# A nanobody against a bacterial uracil-DNA glycosylase-like domain-containing protein

Target: MFEDIPKSLGNMKVREERHRLLEMPHIAPLTSFVHALREEMGSDYAIPYFDPLDGGIVAPMLFLLEAPGPKAVASGFISRNNPDETAKNTFLLTKEAGIDRKSTVLWNVVPWYIGSGSKIRPATIQDIKPALDSLRLLLSMLTKLQSIVLVGCKAALVESDVRRMHPAIKVFKISHPSPLFVNRLPGNREKLLEEIKRVAHAEIQL

Starting nanobody, numbered sequentially along the chain: QVQLVESGGGLVQAEGSLRLSCLVSGDILDIYILGWYRQAPGKQREFVARITSADVSSYADSVRGRFTISKDNSKKTLYLQMGSLQPEDTAVYYCRLYSGGLYWGQGTQVTVSS

All structures and binding effects here are model predictions, and experiments might show something different.

## The CDR1 and CDR2 loops

The first mutant combined Ile31Trp in CDR1 with Ala54Arg in CDR2, and the predicted call was reduced binding. Both mutations added bulk, and one added a positive charge. Neither this mutant nor the starting design could be placed reliably on the target, so contacts offered no explanation.

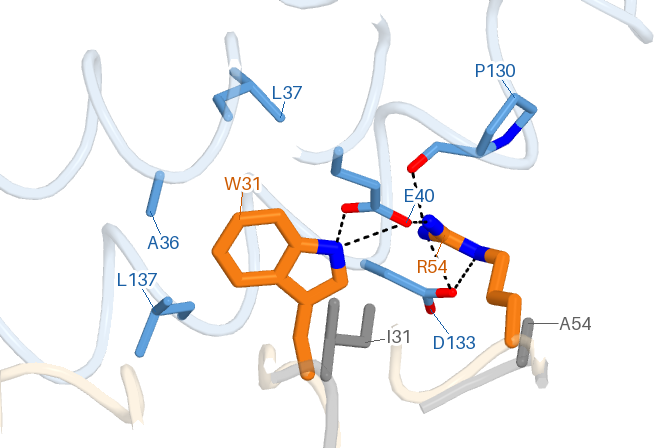
Ile31Trp and Ala54Arg near target Ala36, Glu40 and Leu137, with the old binder overlaid on the new pose, old side chains gray, new ones orange and target residues blue. In every panel, a dashed line is a polar contact in that particular model; a bond that most other predictions lack is treated as absent in the text.

The binder was next altered by Ala54Gln alone, and its modelled grip loosened. A longer, polar side chain here was not enough to establish a pose.

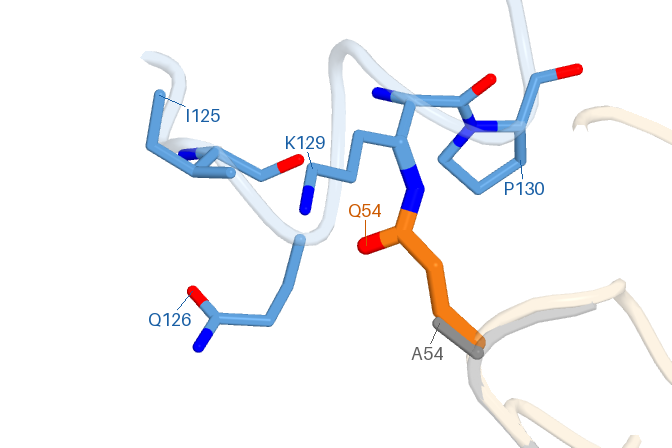
Ala54Gln near target Ile125, Gln126 and Lys129, with the old binder overlaid.

Under Thr52Leu and Val56Leu, predicted affinity went down. Both enlarged CDR2 side chains, and the first removed a hydroxyl, but the placement remained uncertain.

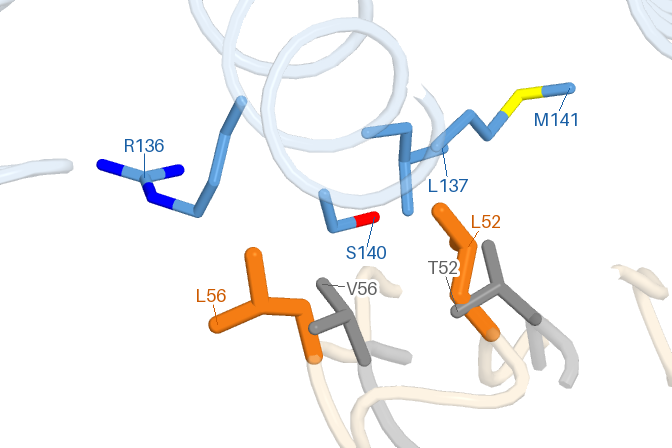
Thr52Leu and Val56Leu near target Arg136, Leu137, Ser140 and Met141.

Following Ile33Tyr, Arg50Phe and Ser58Thr, the target was expected to be bound worse than by the running best, still the starting design. Gaining aromatic rings and losing a charge produced no dependable pose.

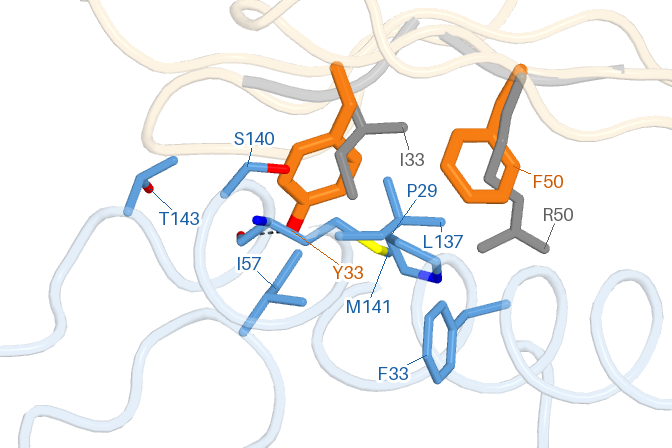
Arg50Phe and Ile33Tyr near target Phe33, Leu137 and Met141, with the old binder overlaid.

## The CDR2 and CDR3 loops

For the binder carrying Thr52Tyr and Leu102Ile, computed association was disfavored relative to the running best. This larger replacement for Thr52, paired with a conservative CDR3 swap, also left the pose unresolved.

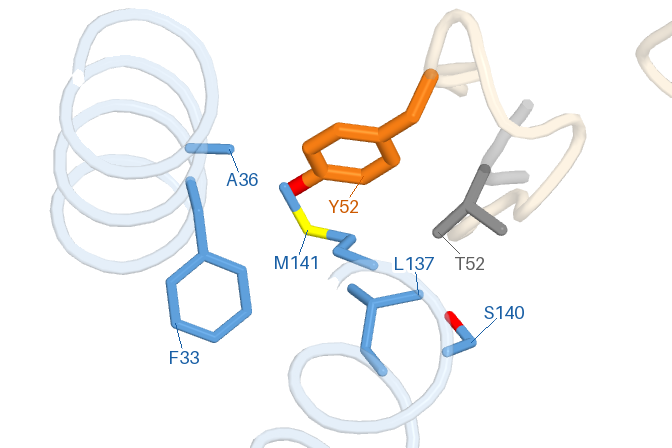
Thr52Tyr near target Phe33, Leu137 and Met141.

Tyr98Arg and Gly101Leu came next, with a prediction of reduced binding. They traded a ring for a charge and replaced a flexible glycine in CDR3, but there were no trustworthy contacts to interpret.

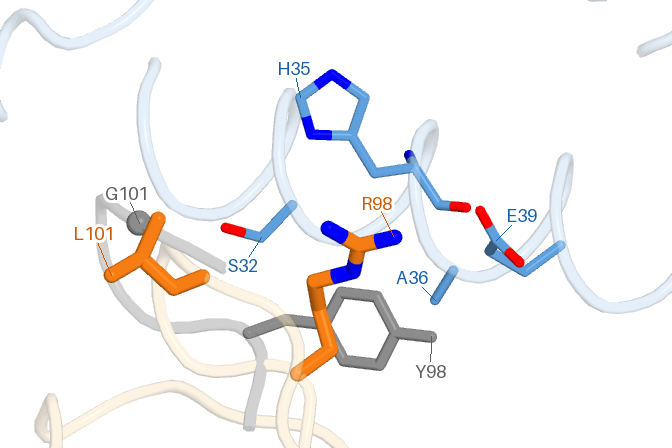
Tyr98Arg and Gly101Leu near target Ser32, His35 and Glu39.

Altering the binder by Arg50Ser and Ser58Ile loosened its predicted grip. CDR2 lost a long, charged side chain and gained a hydrophobic one without finding a definite position.

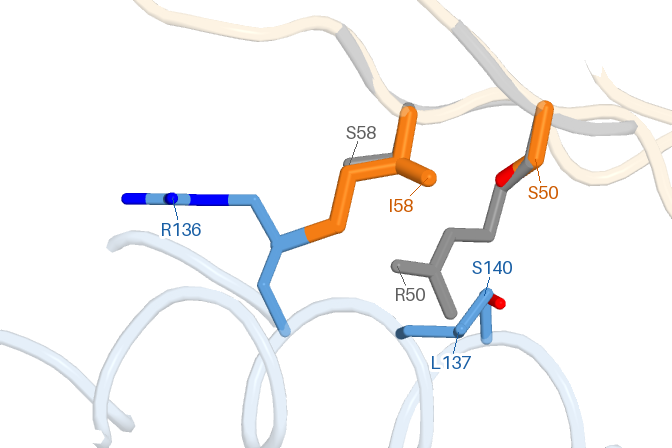
Ser58Ile and Arg50Ser near target Arg136, Leu137 and Ser140, with the old binder overlaid.

Under Arg50Thr, Gly100Leu and Leu102Phe, modelled affinity fell. A more hydrophobic CDR3, with Arg50 again removed, gave no reliable placement either.

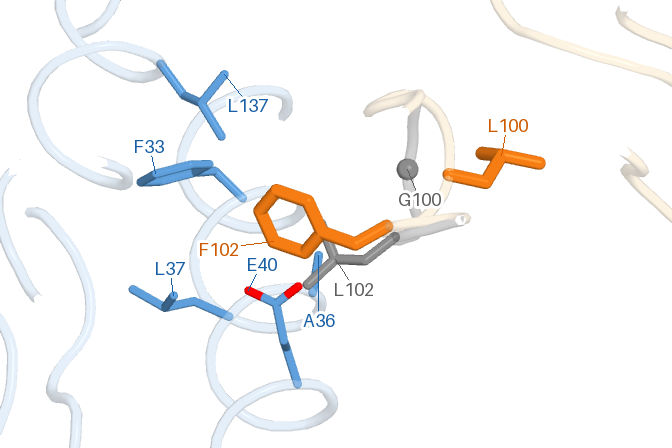
Leu102Phe and Gly100Leu near target Phe33, Leu37 and Leu137, with the old binder overlaid.

Following Ala54Gln and Arg96Lys, the target was predicted to be bound better than by the running best, and this mutant took its place. A credible pose emerged, with Gln54 resting against target Ser140 and Thr143, and Lys96 in CDR3 forming a salt bridge to target Glu39. Since Ala54Gln alone had fared worse, the gain apparently required Lys96, either by itself or together with Gln54.

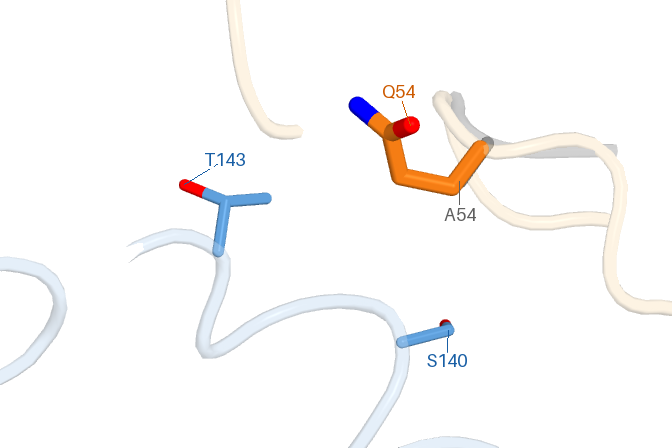
Ala54Gln beside target Ser140 and Thr143.

With Ser57Asp, Lys96Glu and Ser99Tyr, computed association was strongly disfavored relative to the running best. Previously, the binder's Ser57 had made a backbone hydrogen bond to target Arg136, Lys96 had paired with target Glu39, and Ser99 had grazed target Ser32. Now the pose was lost. Repulsion between Glu96 and Glu39 was a plausible cause, although the other mutations could have contributed.

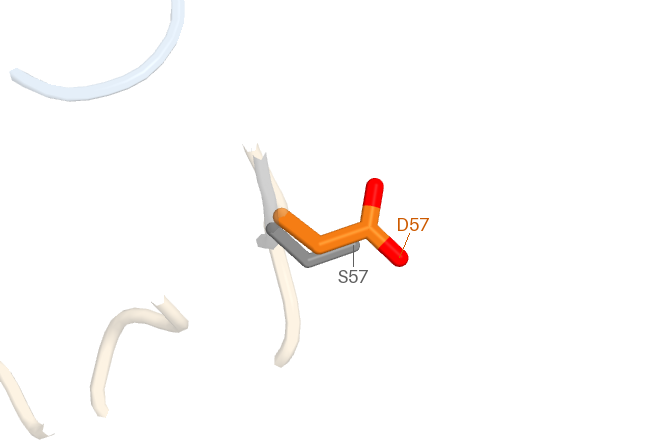
Ser57Asp, with no target residue close enough to be drawn.

## CDR1 and the neighboring loops

Ile33Leu was tried alone, and the predicted call was enhanced binding, making it the running best. Like isoleucine, leucine nestled against target Phe33 and Met141. Elsewhere, the binder's Arg50 lost contact with target Leu137, and its Leu102 with target His35. The contacts therefore did not explain the gain, though leucine's different branching may have fitted this hydrophobic patch better.

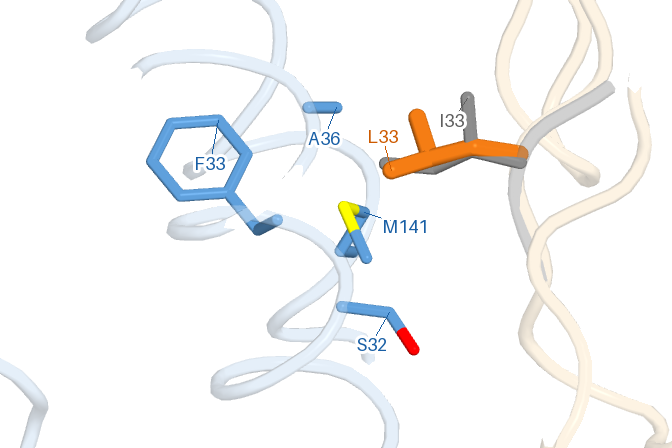
Ile33Leu beside target Phe33 and Met141.

The binder was then altered by Ile31Leu, Ser57Asp and Ser58Arg, and its modelled grip loosened greatly. Ile31 had lain against target Pro29, Ile57 and Met141, while the binder's Ser57 had bonded to target Arg136 and its Ser58 had touched target Leu137. No reliable pose survived. Arginine may have been a poor neighbor for Leu137, but this was also the second large loss involving Ser57Asp, and no mutation was isolated.

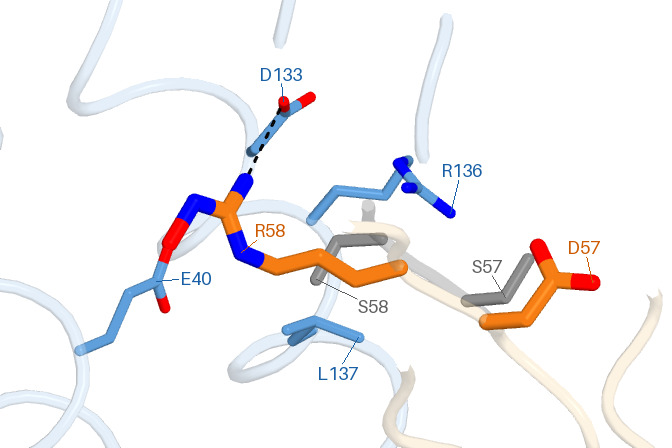
Ser58Arg and Ser57Asp near target Asp133, Arg136 and Leu137.

Under Lys96Arg and Ser99Ala, predicted affinity dropped sharply. Lys96 had formed the salt bridge to target Glu39, whereas Ser99 had no lasting contact in the running best. The pose became uncertain even though the positive charge was kept, a result the contacts did not account for.

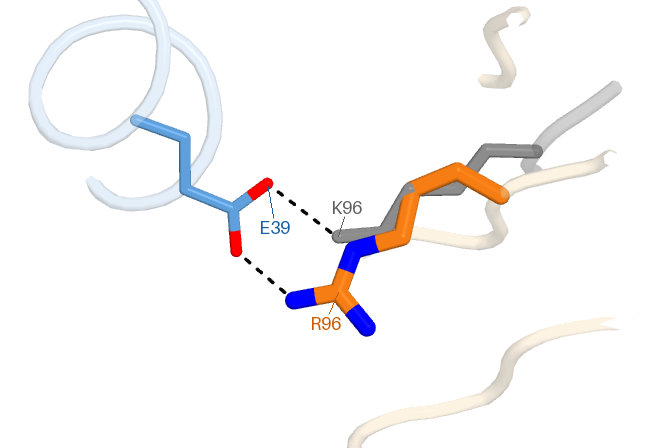
Lys96Arg beside target Glu39.

Following Leu29Ser, Ser53Met and Lys96Arg, the target was expected to be bound far better than by the running best, and all three mutations were carried forward. Arg96 kept the salt bridge to target Glu39, so arginine itself was evidently acceptable, which cast suspicion on Ser99Ala in the previous mutant.

Binder positions 29 and 53 made no persistent target contact before or after. However, the binder's Tyr32 now lay against target Ala28, Pro29 and Ser32, while Ile31 left target Pro29 and Met141, and Tyr98 left target Ser32. This suggested an indirect rearrangement of CDR1, though no single mutation could be credited.

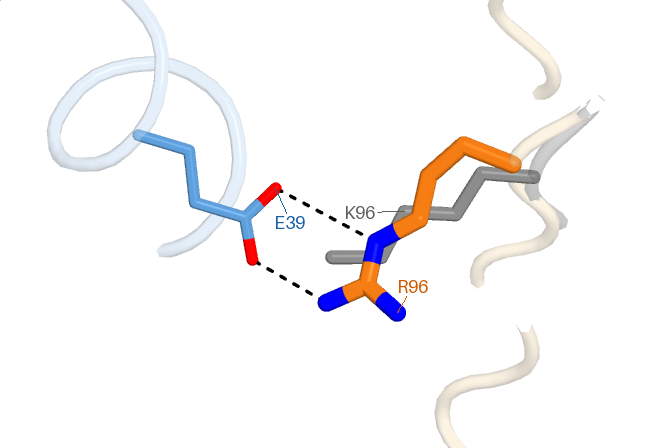
Lys96Arg beside target Glu39.

## Around binder position 50

For the binder carrying Leu33Gln, Arg50Tyr and Ser99Asn, computed association was heavily disfavored relative to the running best, and the pose changed. Leu33 had sat against target Phe33 and Met141; Gln33 instead touched target Leu137 and hydrogen-bonded to Ser140 and the Arg136 backbone. Arg50 had formed a salt bridge with target Glu40, while touching Ala36 and hydrogen-bonding to its backbone. Tyr50 instead leaned on target Arg136 and bonded to the Met165 backbone. Asn99 lost serine's light contact with target Ser32. The new hydrogen bonds apparently did not make up for the lost hydrophobic fit and charge pairing.

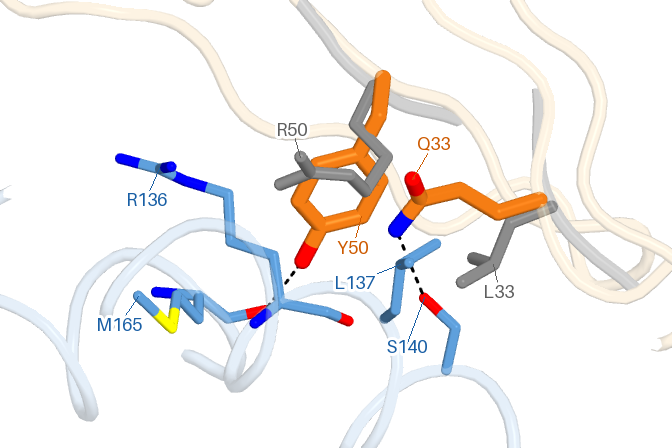
Leu33Gln and Arg50Tyr near target Arg136, Leu137, Ser140 and Met165, with the old binder overlaid.

Arg50Gly was tried alone, and the predicted call was greatly reduced binding. Glycine had no side chain to reach target Glu40 or Ala36, and no dependable pose remained. This single mutation pointed to Arg50 as an anchor, although glycine's flexibility may also have mattered.

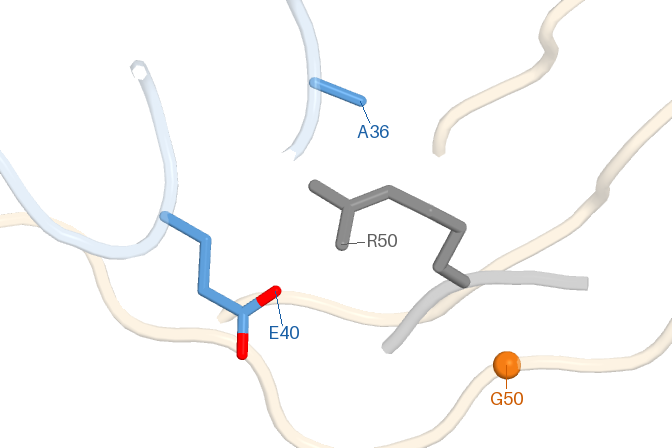
Arg50Gly near target Ala36 and Glu40.

## The whole interface

The best design overall carried Leu29Ser, Ile33Leu, Ser53Met and Ala54Gln, with position 96 back to arginine. It had a confidently modelled interface and was predicted to bind far better than the start.

Final nanobody: QVQLVESGGGLVQAEGSLRLSCLVSGDISDIYLLGWYRQAPGKQREFVARITMQDVSSYADSVRGRFTISKDNSKKTLYLQMGSLQPEDTAVYYCRLYSGGLYWGQGTQVTVSS

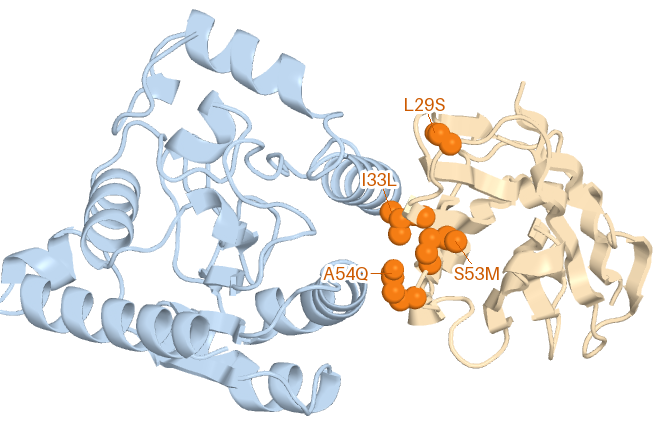
The final complex, with the target pale blue, the binder pale orange and side chains that differ from the start as orange spheres.

The predictions favored positive side chains facing the target's helical glutamates: arginine at binder position 50 for Glu40, and arginine or lysine at 96 for Glu39, depending on the other mutations. The binder's Tyr37 and Tyr98 also hydrogen-bonded to Glu39, Phe47 lay against Glu40, and framework Arg64 paired with target Asp133.

Beside these charges, the predictions favored leucine at binder position 33 against target Phe33 and Met141, with the ring of Tyr32 covering target Ala28, Pro29 and Ser32. Compact CDR2 residues (Thr52, Val56 and Ser58) lined the target helix around Leu137. Thr52 hydrogen-bonded to target Ser140, the Ser57 backbone to Arg136, and Gln54 reached target Ser140 and Thr143.

The clearest change to avoid was removing Arg50. The predictions also disfavored an acid at binder position 57 or 96, a polar residue at 33, more bulk at 52, 56 or 58, and replacing Ser99, although each of these was tested only alongside other mutations.